Editing a nanobody against a Phenylobacterium DnaA-domain protein

The target is a chromosomal replication initiator DnaA C-terminal domain-containing protein from an unclassified Phenylobacterium.

Target sequence, possibly a single domain: MWRGGSSEIVRRRWGHTEARARAAWVLAADLAADAMGADMRKVVQHHTGGRGRTVDDRTAQARKLACYLGSVTADVAPERLGQASGLNRATIHKHCRWVEDQRDRPEFDALVQKLEAVLIGMCARVVLANLAELEEGEA

Starting nanobody, numbered sequentially rather than by an antibody scheme: QVQLVESGGGLVQPGGRLRLSCAASGFTLLVNYVQWYRQSPGTERELVAAIDAGSFNTDYGDSVKGRFTISRDNAKTTVYLEMNSLKPEDTATYYCSAKRSGTTYWGRGTQVTVSS

The two are predicted to dock like this:
């Protein structure tokens, strides 16, 4: 029997394509922005090569949480998540560690658990919608 | 259907205190950034306080800092605004709001009147 049932299947499939990695990143960013009171557009902004740019604390925290949800929860490979987010691998690792450390706080851990469940559900609905379109038309 | 409901408003004397509550149906306040706003007749709606879902950050309007406290209950189903040292200028309709996927949701408001 597969580990984790349908949620594990959804997580594994999201790590396989660039398009699905981008979708997972955008969904993760939307959830994180709603949680932190950030502007989702600022969370998804690419900052390659930028210097001296300052983001507010809410956007910074939302981006860290979105990295965690995309990498850990949706199981998007570091290279794919980097392409989707515009963040380098070292930054993604640092953000995920920050979130893991914050999960020692019970109320934050509960928030993350809920966001994980929501993200997995969203990803599953996207997969099912794509299958329905494939059955109705050409890919 | 998404609905926010405020409660706890009323008439109170200057220096008094009130506790407002905001509850939601159709989504969970556990995962949402929540704000309190107020509006007096003839004025623009102004931000009073805000709290993120993780309770990392709270924000307050300058006129209420040190007097008002925003918080969540243990189950994260209700957001509170504790209002202390109330002044006549705090008289307003108080609204809670939450954002979800780019849409801002508002309650109908609860009236707070501070009068001698």
């Amino acid at each position: 029997m597969w580990r984790g049932g349908s949620s594990e299947i959804v997580r594994r499939r999201w790590g396989h394509t660039e398009a699905r990695a981008r979708a997972a990143w955008v969904l993760a960013a939307d959830l994180a922005a709603d949680a932190m009171g950030a502007d989702m557009r600022k969370v998804v902004q690419h900052h390659t090569g930028g210097r001296g740019r300052t983001v507010d604390d809410r956007t910074a925290q939302a981006r860290k949480l979105a990295c965690y949800l995309g990498s850990v929860t949706a199981d998007v490979a570091p290279e794919r998540l980097g392409q989707a987010s515009g963040l380098n691998r070292a930054t993604i690792h640092k953000h995920c560690r920050w979130v893991e450390d914050q999960r020692d706080r019970p109320e934050f851990d509960a928030l993350v658990q809920k966001l994980e469940a929501v993200l997995i559900g969203m990803c599953a609905r996207v997969v099912l919608a794509n299958l329905a379109e494939l059955e109705e038309g050409e890919a | 259907q998404v609905q926010l409901v405020e409660s706890g408003g009323g008439l109170v004397q200057p220096g008094g205190r009130l506790r407002l509550s905001c509850a939601a149906s159709g989504f969970t306040l556990l995962v949402n950034y929540v704000q309190w706003y107020r509006q007096s007749p003839g004025t623009e709606r102004e931000l009073v306080a805000a709290i993120d879902a993780g309770s990392f950050n709270t924000d307050y309007g300058d006129s209420v800092k040190g007097r008002f406290t925003i918080s969540r209950d243990n189950a994260k189903t209700t957001v509170y605004l504790e209002m202390n040292s109330l002044k006549p200028e705090d008289t307003a309709t108080y609204y809670c709001s939450a954002k979800r996927s780019g849409t801002t949701y508002w309650g109908r408001g609860t009236q707070v009147t501070v009068s001698s």

All structures and binding outcomes here are computed, and none has been measured.

1. In the binder's CDR1, Val31 rests on the target's Leu111, Lys114 and Leu115, while Asn32 grazes Asp34 and Ala35. Should V31I with N32H be avoided? No, the pair boosts predicted binding, and both edits are carried forward. Ile31 and His32 keep the same partners. Isoleucine may fill the hydrophobic patch better, but neither edit can be credited alone.

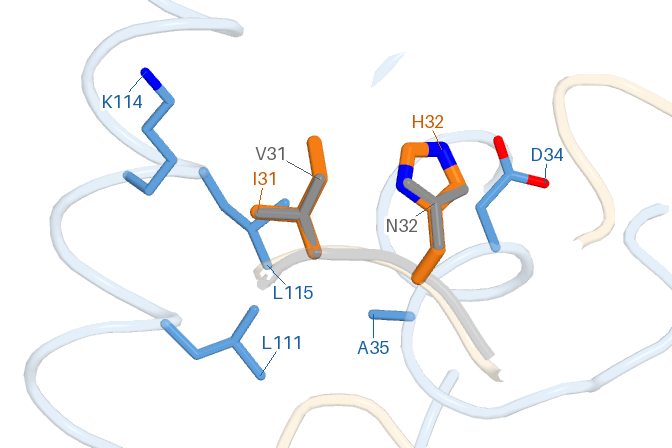
V31I and N32H beside target Asp34, Ala35, Leu111, Lys114 and Leu115, with old side chains gray, new ones orange and target residues blue. In every panel, a dashed line is a polar contact in that particular model; the text follows the consensus of the predictions, so the two can differ.

2. The binder's Ser55, in CDR2, makes a backbone hydrogen bond to the target's Arg105. Is S55I bad news for binding? Yes, it is predicted to be far worse than the best design so far. The variant finds no reliable placement, perhaps because a bulky, branched side chain crowds this loop.

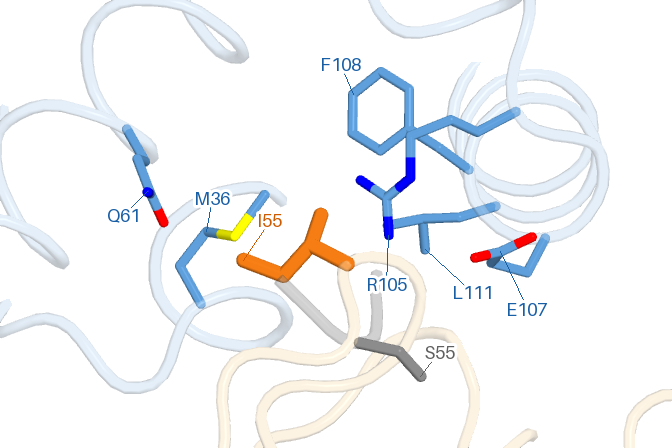
S55I overlaid on the earlier pose, near target Arg105, Glu107 and Phe108.

3. In CDR3, the binder's Ser101 hydrogen-bonds to the target's Asp30 and, through a backbone bond, to Asp34. If S101K were adopted, would it be worth keeping? No, predicted binding declines sharply, and the docking becomes uncertain. Lysine might seem to suit two acidic neighbors, but it is probably too long to replace serine's close-range bond.

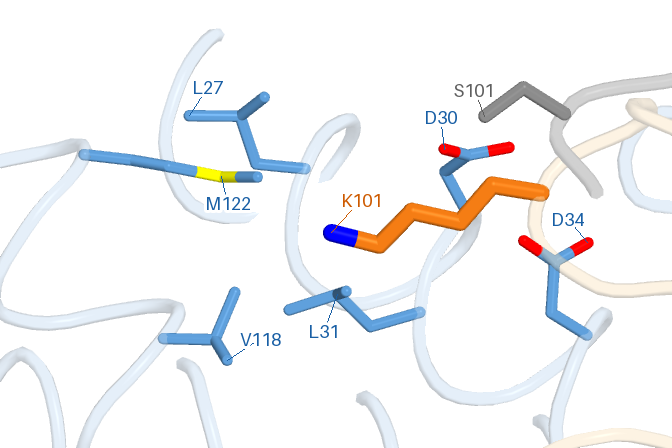
S101K overlaid on the earlier pose, near target Asp30 and Asp34.

4. The binder's Phe56, in CDR2, lies against the target's Gln61, Trp98, Gln102 and Arg105. Is the interaction likely to be reinforced by F56M? Yes, the prediction improves greatly, and this variant becomes the best design so far. Met56 trades Gln61 for Phe108 and keeps the other partners. Its flexible, hydrophobic chain may settle among the aromatic residues better than a rigid ring. The gain comes despite losing the salt bridge from binder Asp59 to target Arg58.

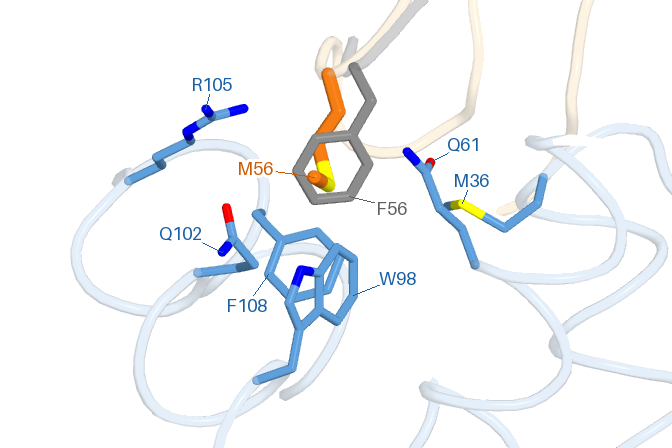
F56M among target Gln61, Trp98, Gln102, Arg105 and Phe108.

5. The binder's Ser55 now hydrogen-bonds to the target's Glu107. Would S55R compromise the binder's hold? Yes, the modelled hold is much weaker. Yet Arg55 forms a salt bridge with Glu107 and a backbone hydrogen bond to Arg105, and the binder's Asp59 regains its bridge to Arg58. These contacts do not explain the loss, though isoleucine's result also suggests that the position prefers a small residue.

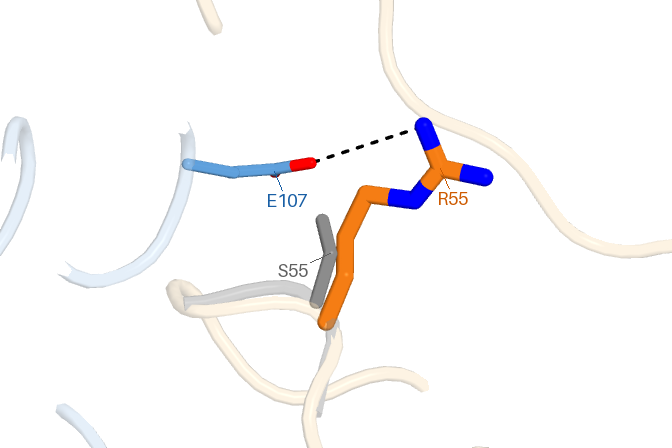
S55R beside target Glu107.

6. The binder's Leu30, in CDR1, leans on the target's Lys114. Should L30W be avoided? Yes, predicted binding drops steeply. Trp30 still meets Lys114 and also reaches Ala110 and Leu111, so lost contact is not the explanation. The large ring may simply fit this helix face less comfortably.

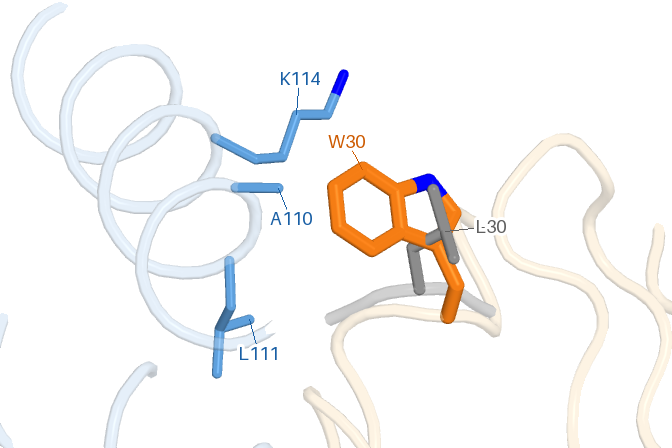
L30W against target Ala110, Leu111 and Lys114.

7. The binder's Tyr33, in CDR1, shares a backbone-to-backbone hydrogen bond with the target's Asp34 and lies against Met36, Gly37 and Arg58. Is Y33N bad news for binding? Yes, very bad news in the prediction, which yields no trustworthy arrangement. Asparagine could in principle keep the backbone bond, so the likelier problem is losing the ring's broad surface.

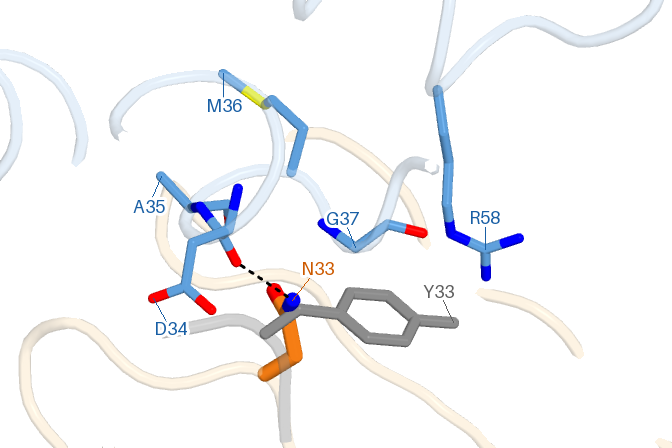
Y33N near target Asp34, Met36, Gly37 and Arg58.

8. The binder's Ile31 sits on the target's Leu111, Lys114 and Leu115, and Gly54 in CDR2 brushes Met36, Glu107, Phe108 and Leu111. If I31Y and G54D were adopted, would they be worth keeping? No, predicted binding falls far, with no dependable docking. Tyrosine could be too large for its patch, or aspartate could be unwelcome among hydrophobic residues and Glu107. The variant cannot separate these possibilities.

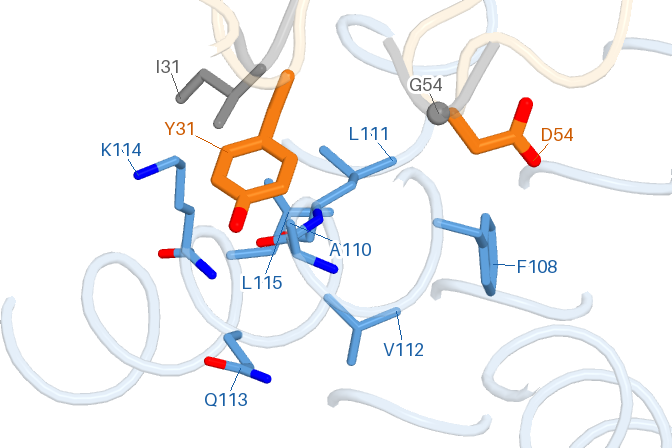
I31Y and G54D overlaid on the earlier pose, near target Phe108, Leu111, Lys114 and Leu115.

9. Next to Ile31 and its leucine-rich patch, the binder's His32 rests on the target's Asp34. Is the interaction likely to be reinforced by I31L with H32R? No, it is predicted to be badly undermined, and the binder's position is unresolved. Arginine could pair with Asp34 by charge but needs more room than histidine. This variant alone cannot show which edit is responsible.

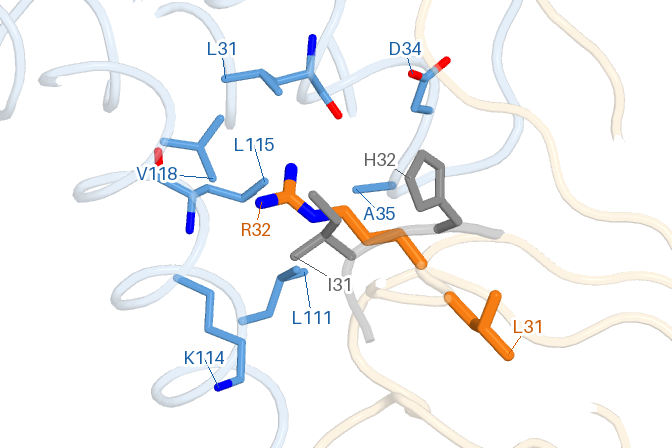
I31L and H32R overlaid on the earlier pose, near target Asp34, Leu111, Lys114 and Leu115.

10. The binder's His32 contacts the target's Asp34, while Ala53 in CDR2 touches Ala35 and Leu111 and bonds backbone to backbone with Ala35. Would H32N with A53V compromise the hold? Yes, severely in the model, which cannot place the variant with confidence. Asn32 is a return to the starting residue, and valine might push the bonded backbones apart, but neither effect is isolated.

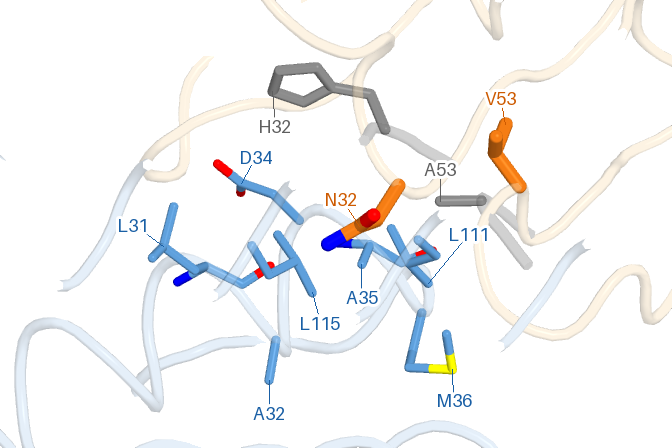
H32N and A53V overlaid on the earlier pose, near target Asp34, Ala35 and Leu111.

11. The binder's Gly54 only skims the target's Met36, Glu107, Phe108 and Leu111. Should G54A be avoided? Yes, expected binding drops a long way. The binder shifts, and Ala54 makes no lasting contact. Ser55 loses its bond to the target's Glu107, and Met56 leaves Trp98 and Gln102. Even a methyl group may be too much here, or the loop may need a backbone shape that favors glycine.

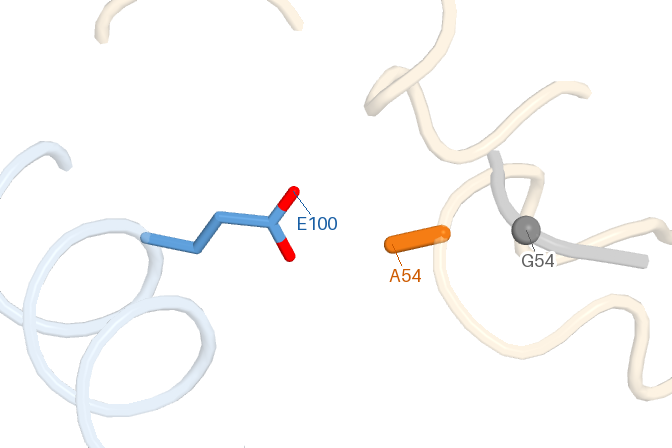
G54A with the old binder overlaid on the new pose, near target Glu100.

12. The binder's Asp52, in CDR2, lies against the target's Met36, and Ile31 against Leu111, Lys114 and Leu115. Is I31V with D52M bad news for binding? Yes, the prediction is much poorer and offers no credible placement. Valine restores the smaller starting side chain, while methionine removes a charge that may help shape CDR2. Either or both could matter.

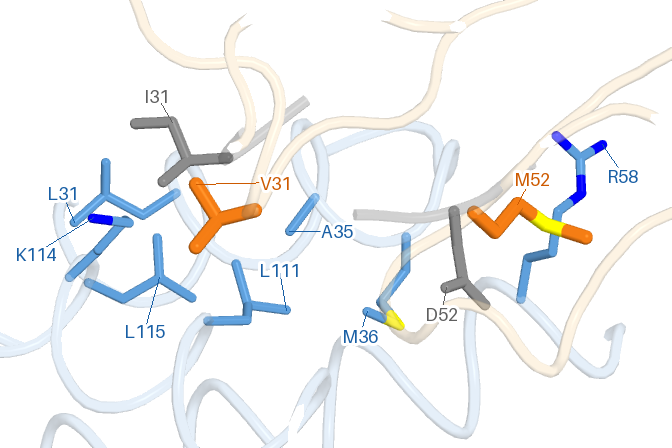
I31V and D52M overlaid on the earlier pose, near target Met36, Leu111, Lys114 and Leu115.

13. The binder's Arg100, in CDR3, has only a glancing contact with the target's Asp34. If R100S were adopted, would it be worth keeping? No, predicted binding declines heavily, and the docking is unsettled. So light a contact hardly explains this. Arginine may offer longer-range attraction to the acidic Asp30 and Asp34, or support its own loop.

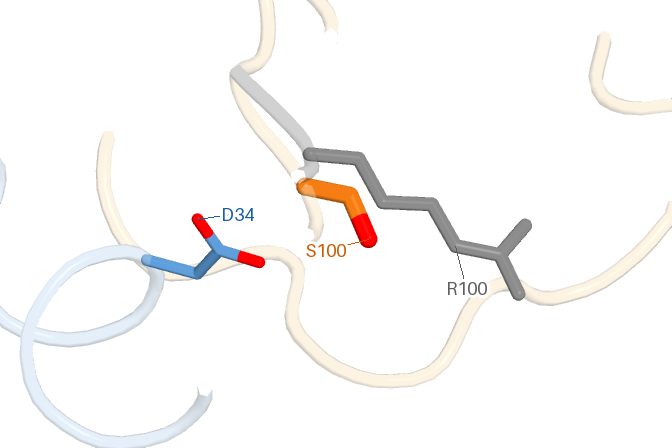
R100S overlaid on the earlier pose, near target Asp34.

14. The binder's Tyr33 spans the target's Met36, Gly37 and Arg58 while its backbone bonds to Asp34. Is the interaction likely to be reinforced by Y33L? No, the model has it greatly weakened. Leu33 keeps the backbone bond and the contacts with Met36 and Gly37, but misses Arg58. Together with the asparagine result, this suggests that tyrosine's reach and flat ring matter.

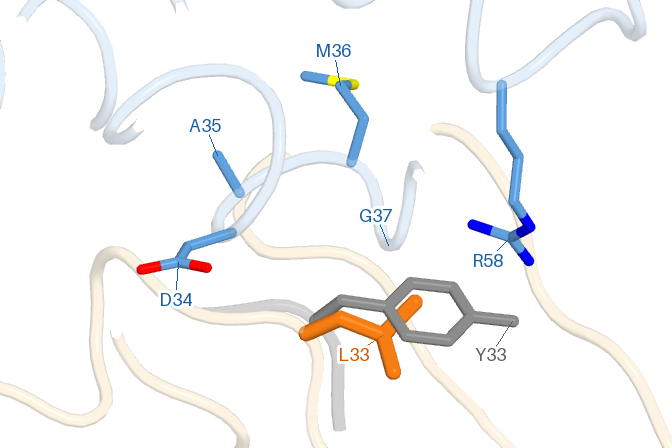
Y33L beside target Asp34, Met36, Gly37 and Arg58.

15. The binder's Leu30 touches the target's Lys114, and Met56 nestles among Trp98, Gln102, Arg105 and Phe108. Would L30Y with M56E compromise the hold? Yes, the predicted hold is far weaker, with no convincing arrangement. Tyrosine again puts a ring at position 30, and glutamate brings charge into a partly aromatic site. Both are plausible causes.

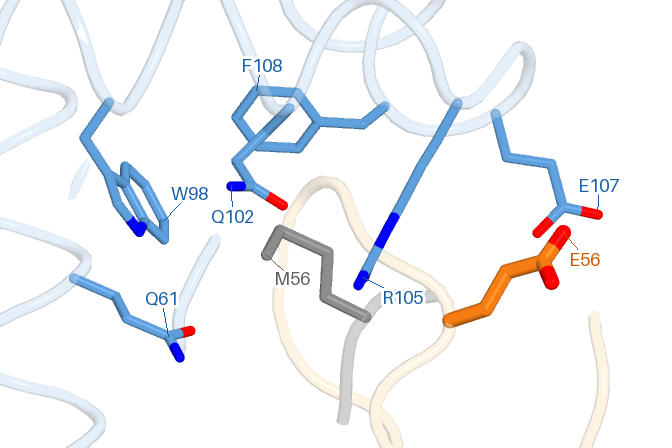
M56E overlaid on the earlier pose, near target Trp98, Gln102, Arg105 and Phe108.

16. The binder's Leu30 has the target's Lys114 as its partner. Should L30P be avoided? Yes, computed binding drops markedly, and no placement is reliable. Proline shortens the side chain and restricts the backbone, which could disturb the neighboring CDR1 contacts.

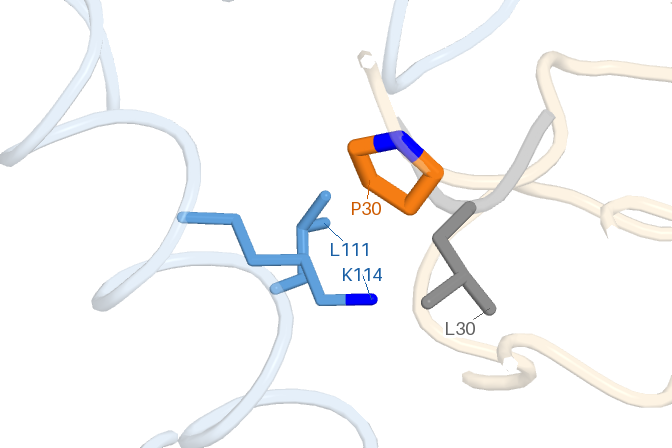
L30P near target Leu111 and Lys114.

17. The binder's Tyr33 engages the target's Asp34, Met36, Gly37 and Arg58, and Ser55 bonds to Glu107. Is Y33S with S55Y bad news for binding? Yes, predicted binding is far worse and the docking uncertain. Shrinking position 33 and enlarging position 55 have each been unfavorable alone with other residues, so both edits may contribute.

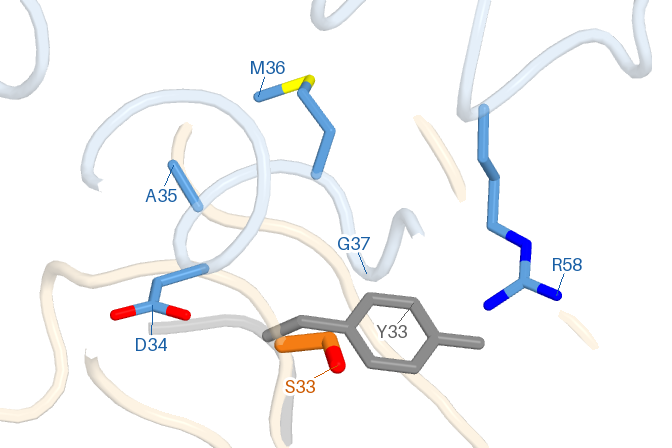
Y33S overlaid on the earlier pose, near target Asp34, Met36, Gly37 and Arg58.

18. The binder's Ile31 contacts the target's Leu111, Lys114 and Leu115. If I31L alone were adopted, would it be worth keeping? Yes, predicted binding improves, and the edit is carried forward. Leu31 keeps Lys114 and Leu115 but gives up Leu111, so any advantage probably lies in shape rather than added contact. The result also points to H32R as the problem in variant 9.

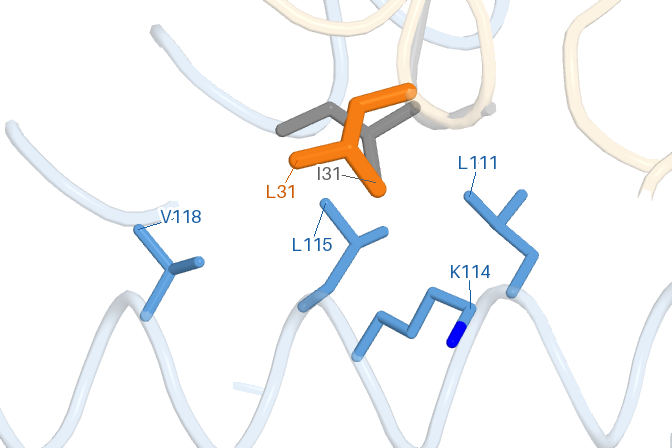
I31L beside target Leu111, Lys114, Leu115 and Val118.

The best design overall carries V31L, N32H and F56M. It is predicted to bind far better than the starting nanobody, and its interface is modelled with confidence.

Final sequence: QVQLVESGGGLVQPGGRLRLSCAASGFTLLLHYVQWYRQSPGTERELVAAIDAGSMNTDYGDSVKGRFTISRDNAKTTVYLEMNSLKPEDTATYYCSAKRSGTTYWGRGTQVTVSS

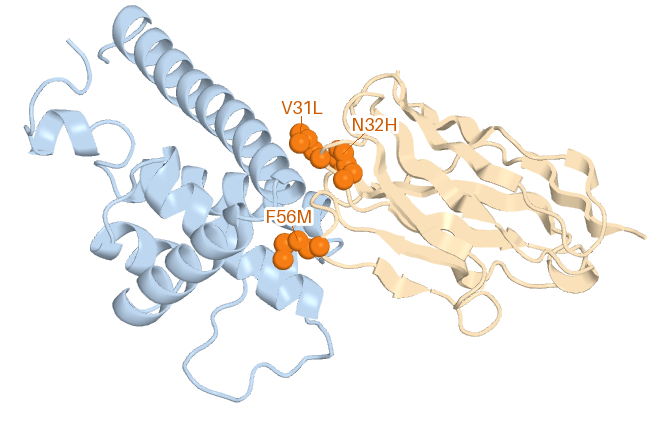
The final complex, with the target pale blue, the binder pale orange and side chains that differ from the start as orange spheres.

For this target, the predictions favor a binder that bonds to the backbone of Asp34 and Ala35 through its own residues 33 and 53, with well-fitted hydrophobic side chains on either side. Those are leucines at binder positions 30 and 31, against the target's Lys114 and Leu115, and methionine at 56, among Trp98, Gln102, Arg105 and Phe108. Position 33 does best as tyrosine, reaching across Met36 and Gly37 to Arg58.

The favored CDR2 stays compact, with Ala53, Gly54 and Ser55, and its Asn57 bonds to the target's Gln61. Facing the acidic Asp30 and Asp34, the predictions favor the binder's His32, Arg100 and Ser101. Its Asp52 and Ala53 are never changed alone, so their requirements are less certain.

The predictions argue against tryptophan or proline at 30, smaller residues at 33, bulk at 54 or 55, serine at 100, and long basic side chains at 32 or 101. Extra contacts and salt bridges are no guarantee of better modelled binding here, where the fit of each side chain appears to matter more.